# Shaping a minibinder against a Rhodococcus cupin

Our target is a cupin type-2 domain-containing protein from Rhodococcus, and the sequence we use may be just one domain of it.

Target sequence: MHGLDFETGRVEFDPLVDTGEFAPHHKGWIEHVTIECGELEIALEGHSYYLGEGDALYFESDVTHAFRNPGRVMTVAYIVMSGGRQLL

Our starting minibinder, 93 residues long: SFFRDVRRIVRRVLRAFGISRRDVRVRIKRRGNRFLLRVRSGDRVVDIYAVLVNGRLRLVGARPVDPAAADIESDFGIFSDFDNFGPFADDEQ

Predicted structure:
Amino acid sequence: MHGLDFETGRVEFDPLVDTGEFAPHHKGWIEHVTIECGELEIALEGHSYYLGEGDALYFESDVTHAFRNPGRVMTVAYIVMSGGRQLL
Amino acid sequence: SFFRDVRRIVRRVLRAFGISRRDVRVRIKRRGNRFLLRVRSGDRVVDIYAVLVNGRLRLVGARPVDPAAADIESDFGIFSDFDNFGPFADDEQ
């Protein structure tokens, strides 16, 4: 279906789930995160961005990153990833 | 990236189980360095067991789950299932 891994991913985070830090990806890989319900903290290079219902964040994943549901309800997020090895 | 690791692992497992990747929902659960990715596709549920190692997720194992039971299982019970996967699952990743 998608040659470069593109379809909207639906990801749910249990309350208080913290992914911990994930290693950077090569440049040219972009992630778009939209919150349908709940809250999500996105930490990028030590800077935290707090998203609530209806918020979105677009970022390059070429930095250390982490995700945390700081709330008491499940967070539902939609993820679109774009880019590819050809762009490197 | 976290989402790329999740996508890679989920696609691998769903392919192995012959499960459609349409309208997939992935629920993230974590305890320590252990991740459980509960994947729903239609009326199919698969629990995927992974561990965080050096900033990346590593697949440990996976098993189908009765959909009727999936919404009532406690986190304690499902994370205990990590002990059911031996070195075979880890070493293959």

The site has three parts on the target. There is a hydrophobic patch made of Val11, Phe13, Phe67 and Ile79, a strand edge from Arg10 toward Asp14, and a loop from Val17 to His25 that displays Phe22. The binder sets Phe2 and Phe3 of its first helix on the patch, pairs its first strand with the edge, and meets Phe22 with Phe35, Leu52 and Leu57.

Every structure and outcome here is a model prediction, so experiments might tell a different story. Each round mutates the working design, the best we have so far, and is compared with it.

## 1. V26Y+R27S

Given V26Y+R27S, the model expects binding that is greatly diminished. Binder Val26 normally pairs its backbone with target Arg10 and Glu12, while binder Arg27 rests on Glu12 and Met74 and forms a salt bridge with Asp14. The mutant has no reliable docked position. A bulky ring may disturb the pairing, or serine may be too short for the acids; we cannot separate the two, and keep neither.

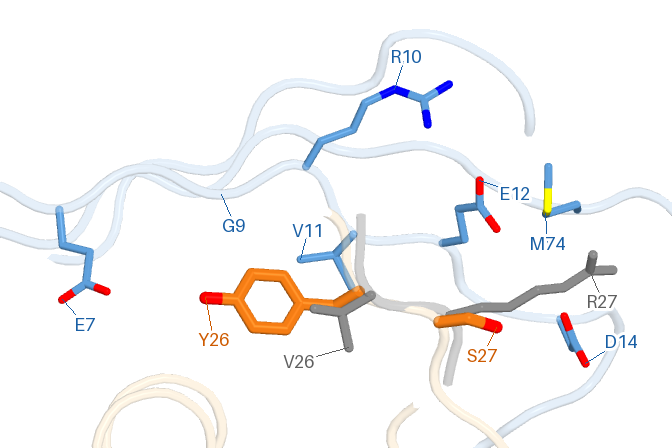
V26Y+R27S near target Arg10, Glu12, Asp14 and Met74, with old side chains gray, new ones orange and target residues blue. Here and below, any dashes link polar atoms that lie close in one sampled model; only those that persist from model to model count as bonds in the text.

## 2. I28V

Consider I28V, which is predicted to leave binding about where it is. Binder Ile28 touches target Val11 and Phe13. Valine, one carbon smaller, lets go of Val11 but keeps Phe13 and the backbone hydrogen bonds to Glu12 and Asp14. Both side chains are branched and suit a strand, which probably explains the tolerance. The working design keeps isoleucine.

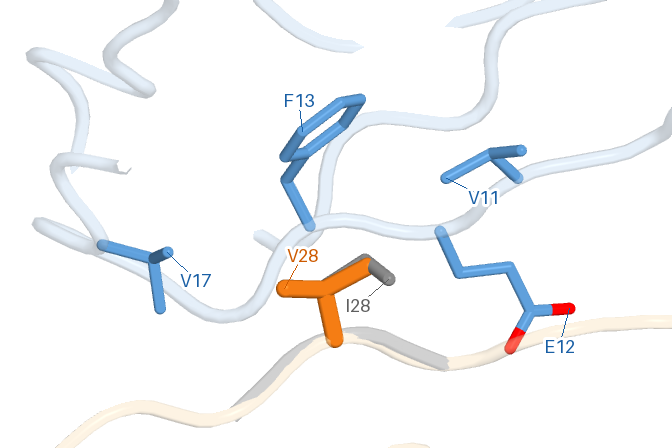
I28V beside target Val11, Glu12, Phe13 and Val17.

## 3. R25F

We try R25F; binding drops sharply, per the model. Binder Arg25 lies against target Arg10, two positive charges side by side, so you might expect removing one to help. Yet with phenylalanine the model cannot place the binder with confidence. The contacts do not explain why, and Arg25 stays.

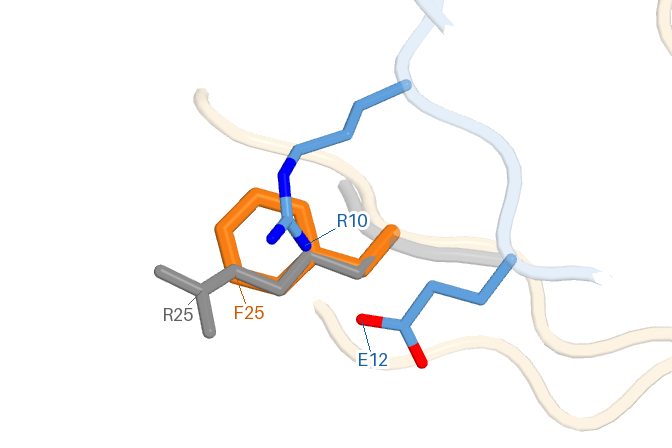
R25F beside target Arg10 and Glu12.

## 4. K29P+G55K

If K29P+G55K were made, binding would be expected to suffer. Proline at binder position 29 gives up lysine's salt bridge to target Asp14, and binder Arg27 loses touch with Met74. Meanwhile, binder Lys55 gains a salt bridge to target Glu21 and lies along the loop. Proline lacks a backbone NH and fits strands poorly, so it is a plausible culprit, though this round cannot prove it. We discard the pair.

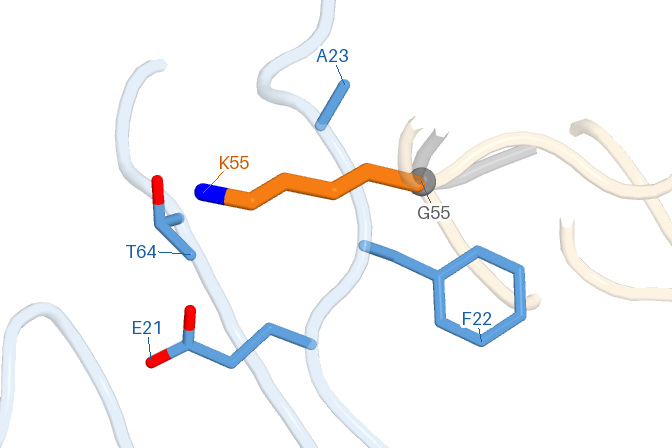
G55K beside target Glu21, Phe22 and Ala23.

## 5. R11D+R27Y

Given R11D+R27Y, the model expects much weaker binding. Binder Arg11 only grazes target Asp5, and its replacement makes no lasting contact. The whole binder shifts: its Tyr27 sits against target Tyr49, Tyr50, Leu51 and Leu57, away from the acids that arginine met, and binder Phe2 loses its hydrogen bond to His65. Removing two positive charges may be costly against this acidic target. Both arginines stay.

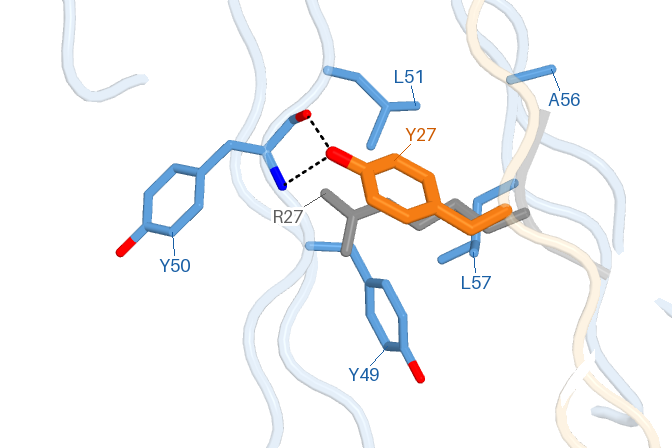
R27Y near target Tyr49, Tyr50, Leu51 and Leu57, with the old binder laid onto the new pose.

## 6. R4L+I28V

Consider R4L+I28V, which is predicted to improve binding. Binder Arg4 hydrogen-bonds to target His25 and leans on His25 and Trp29. Leucine gives up the hydrogen bond, keeps both rings and adds Met81, so a compact hydrophobic group seems to suit this corner. Binder Ser1 also gains a backbone bond to target Ala23, while binder Val28 shows only its backbone bond to Glu12.

Since I28V alone was neutral, the gain probably comes from Leu4, alone or together with valine. Both mutations enter the working design.

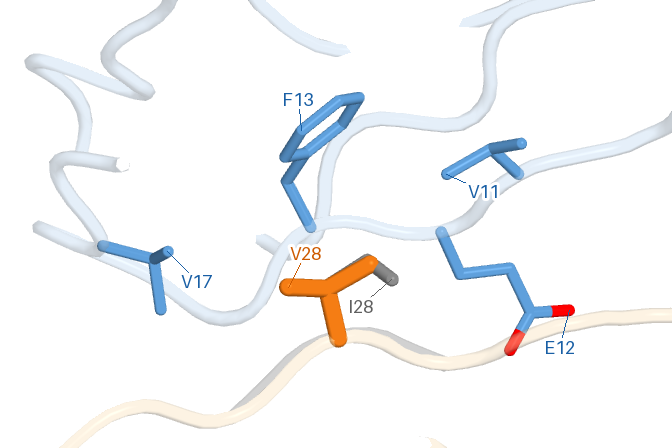
I28V with target Val11, Glu12, Phe13 and Val17.

## 7. R27K

We try R27K; predicted binding drops. Like arginine, the binder's new lysine touches target Glu12 and forms a salt bridge with Asp14, but it no longer reaches Met74. Evidently charge is not the whole story. Arginine's flat, branched tip may fit between the acids better, though the contacts leave the cause uncertain. We keep Arg27.

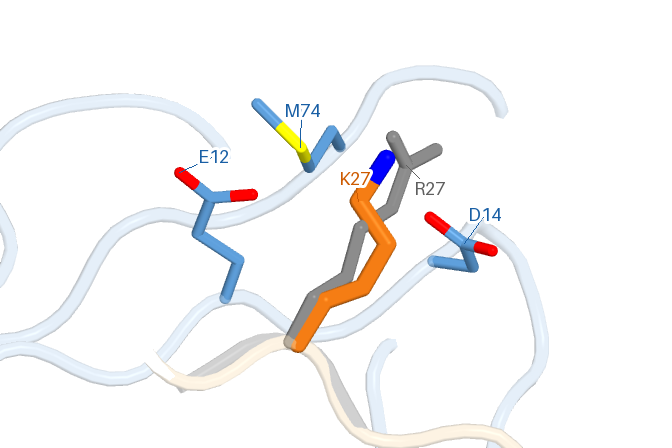
R27K among target Glu12, Asp14 and Met74.

## 8. G55K

If G55K were made on its own, the model suggests binding would improve. Binder Gly55 offers just a backbone hydrogen bond to target Ala23. Lysine preserves that bond, lays its chain along Glu21, Phe22 and Ala23, and ends in a salt bridge with Glu21. It seems to supply both packing and a complementary charge, and we carry it forward. This also strengthens our suspicion of the proline in round 4.

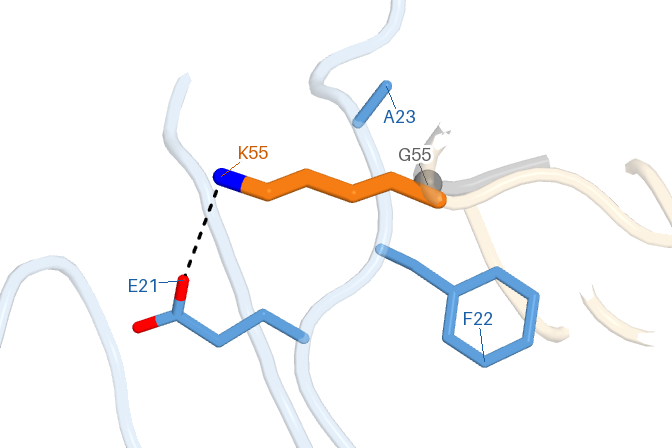
G55K along target Glu21, Phe22 and Ala23.

## 9. R25H+R30W

Given R25H+R30W, the model expects a severe loss of binding. Beforehand, binder Arg25 touches target Arg10, and binder Arg30 hydrogen-bonds to the backbone of target Asp18 and Thr19. Afterward there is no dependable complex to inspect. Tryptophan might crowd the loop, but replacing Arg25 was damaging by itself in round 3, so either could be responsible. Neither is kept.

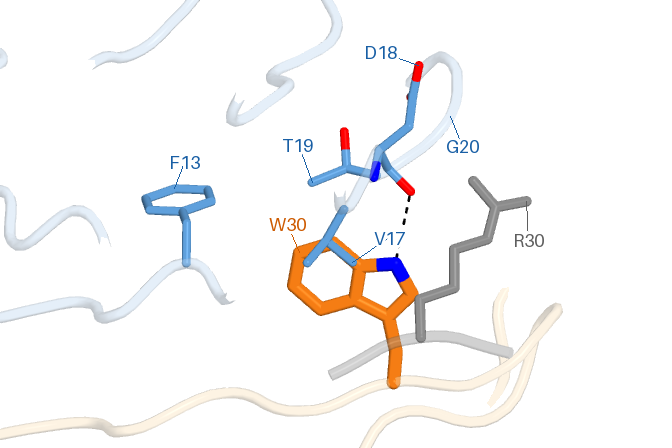
R30W near target Val17, Asp18, Thr19 and Gly20.

## 10. R25E+V28H

Consider R25E+V28H, which is predicted to worsen binding greatly. Binder Glu25 forms a salt bridge with target Arg10, but also brings its negative charge close to Glu12. Binder His28 touches target Phe13 and Val17, yet valine's backbone pairing with Glu12 and Asp14 gives way to a hydrogen bond with the Glu12 backbone alone. Binder Lys29 loses Asp14 too. The new salt bridge apparently cannot pay for a disturbed strand, and we drop both mutations.

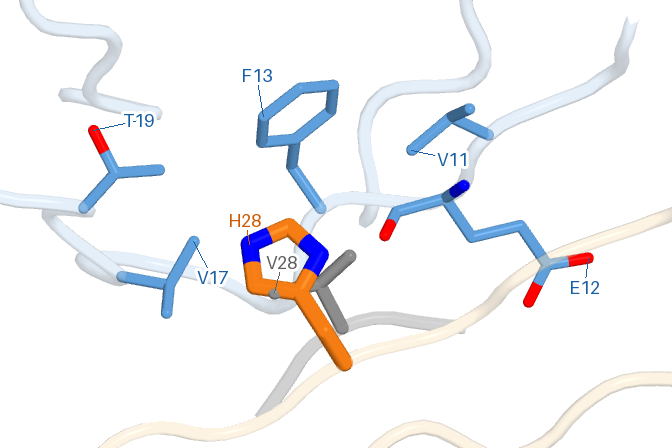
V28H near target Glu12, Phe13 and Val17.

## 11. K29Y

We try K29Y; binding falls, according to the model. Tyrosine still touches target Asp14 but cannot make binder Lys29's salt bridge. Next door, binder Val28 loses its backbone hydrogen bond to Asp14. That may be the more telling loss, with the large ring perhaps loosening this end of the paired strands. Lys29 remains.

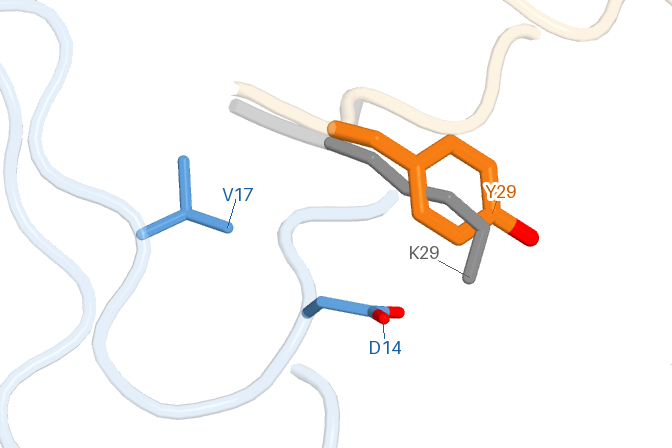
K29Y beside target Asp14 and Val17.

## 12. R30A

If R30A were made, predicted binding would be essentially untouched. Binder Arg30's hydrogen bonds to the backbone of target Asp18 and Thr19 disappear, and alanine merely brushes Val17 and Asp18. Those bonds seem to add little, perhaps because a flexible arginine is about as content in water. The working design is unchanged.

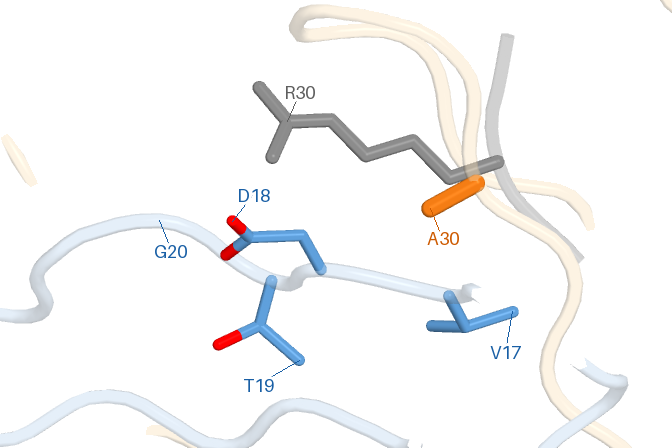
R30A near target Val17, Asp18, Thr19 and Gly20.

## 13. R30A+L52K

Given R30A+L52K, the model expects improved binding. Binder Ala30 again makes only glancing contact. Binder Leu52 simply rests on target Phe22; lysine keeps that contact and adds hydrogen bonds to the backbone of Thr19 and Glu21. Its hydrocarbon stem can cover the ring while its amino group reaches the loop's carbonyls.

Because R30A alone was neutral, the gain points to Lys52, although we only see it alongside Ala30. Both join the working design.

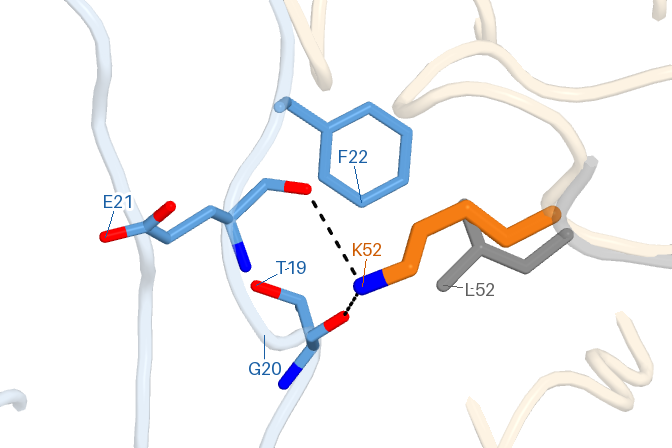
L52K beside target Thr19, Gly20, Glu21 and Phe22.

## 14. R21L+D81E

Consider R21L+D81E, which leaves predicted binding much the same. Binder Arg21, in a loop, only skims target Glu7, and leucine makes no persistent contact. Position 81, in the binder's second helix, stays off the target as either acid. These positions are probably too peripheral to matter much, and we adopt neither mutation.

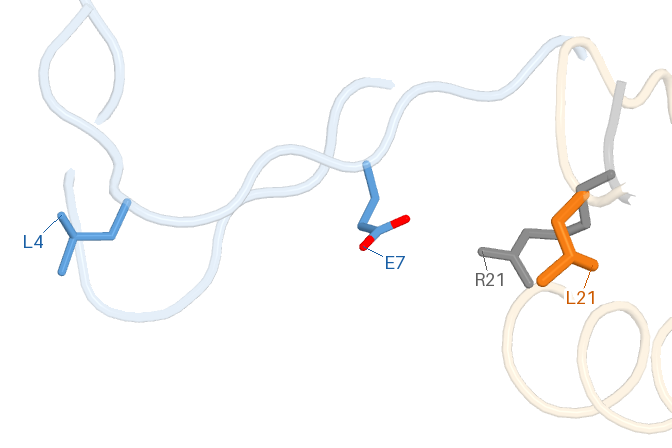
R21L near target Leu4 and Glu7.

## 15. F35Y+L57R

We try F35Y+L57R; modelled binding drops steeply. Binder Phe35 and Leu57 both press on target Phe22, and Phe35 also touches Thr19. With a hydroxyl added to one and a charge replacing the other, no convincing binding position emerges. Burying polar groups around the target's ring is a likely problem, though we cannot apportion the blame. The original pair stays.

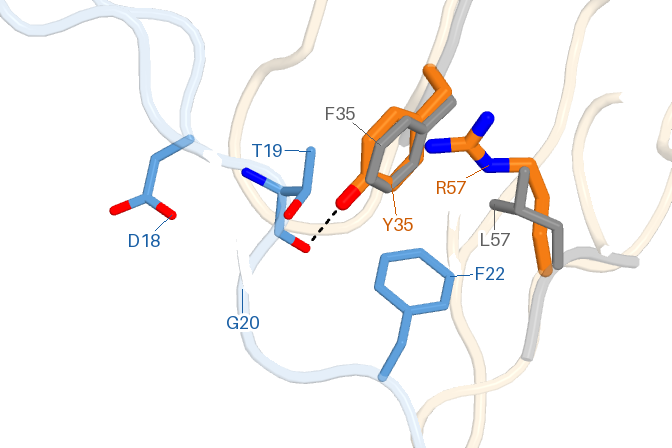
F35Y+L57R near target Thr19 and Phe22.

## 16. R27N+K29Q

If R27N+K29Q were made, the model would expect little change in binding. Binder Asn27 gives up arginine's salt bridge to target Asp14 and its contact with Met74, but hydrogen-bonds to both Glu12 and Asp14. Binder Gln29 rests on Asp14, as Lys29 does in the current working design, where it shows no salt bridge. Neutral amides can apparently serve these acids, so losing Met74 is unlikely to explain round 7 by itself. With no gain, we keep Arg27 and Lys29.

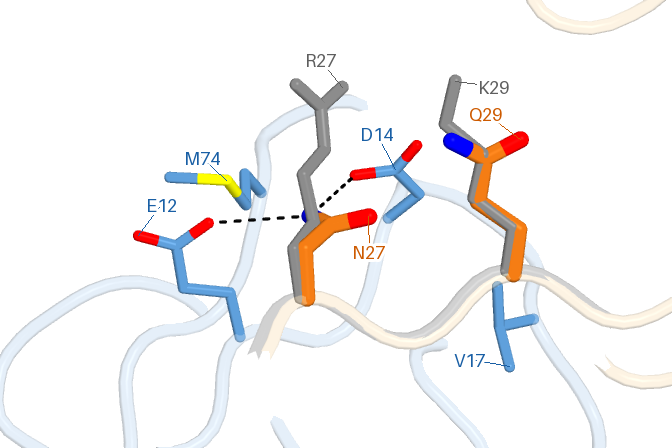
R27N+K29Q near target Glu12, Asp14 and Met74.

## 17. F35S

Given F35S, the model expects diminished binding. Binder Phe35 covers target Thr19 and Phe22, whereas serine holds neither, and binder Lys29 also slips off Asp14. A small polar side chain probably leaves a gap where the ring used to sit. We retain phenylalanine.

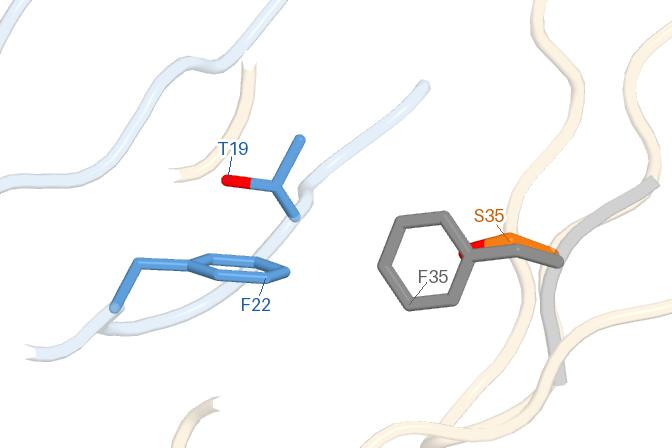
F35S beside target Thr19 and Phe22.

## 18. A30V+R56S

Consider A30V+R56S, which is predicted to leave binding roughly alone. Binder Val30 makes firmer contact with target Val17 than alanine does. Binder Ser56 loses arginine's contact with target Ala23 and only just reaches Phe22. The two effects may cancel, or both may be minor. We take neither forward.

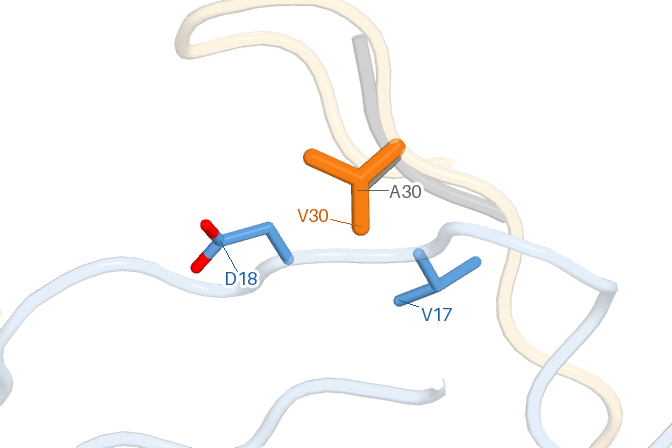
A30V beside target Val17 and Asp18.

## What the target wants

The best design is the one from round 13, carrying R4L+I28V+R30A+L52K+G55K. It is predicted to bind far better than the start, with a confidently modelled interface.

Its sequence: SFFLDVRRIVRRVLRAFGISRRDVRVRVKARGNRFLLRVRSGDRVVDIYAVKVNKRLRLVGARPVDPAAADIESDFGIFSDFDNFGPFADDEQ

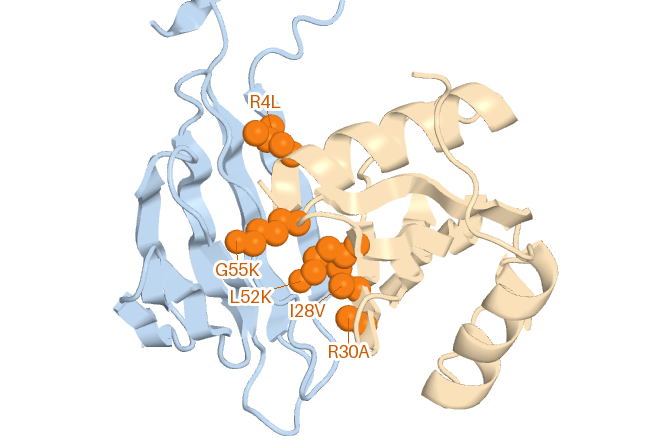
The whole final complex, with the target pale blue, the binder pale orange and side chains that differ from the start as orange spheres.

So what do the predictions favor? On the hydrophobic patch, the binder's Phe2 and Phe3 persist, though we never vary them. Beside them, leucine at position 4 appears to suit target His25, Trp29 and Met81.

Along the target's strand edge, the predictions favor intact backbone pairing through binder Val26 and a branched hydrophobic residue at 28. Binder position 25 does best as arginine, despite the like charge opposite. Facing target Glu12 and Asp14, binder Arg27 and Lys29 serve, and an asparagine and glutamine pair does about as well. Lysine at 27 fares worse, as does every variant that puts a new ring anywhere from 25 to 29.

Around target Phe22, the predictions favor hydrophobic Phe35 and Leu57 on the binder, and argue against making them polar. At the rim they favor binder lysines at 52 and 55, whose stems cover the loop while their tips reach its backbone and Glu21. Binder position 30 can be small. The pattern to aim for is a hydrophobic center, an undisturbed strand pairing, and long positive side chains along the target's loop.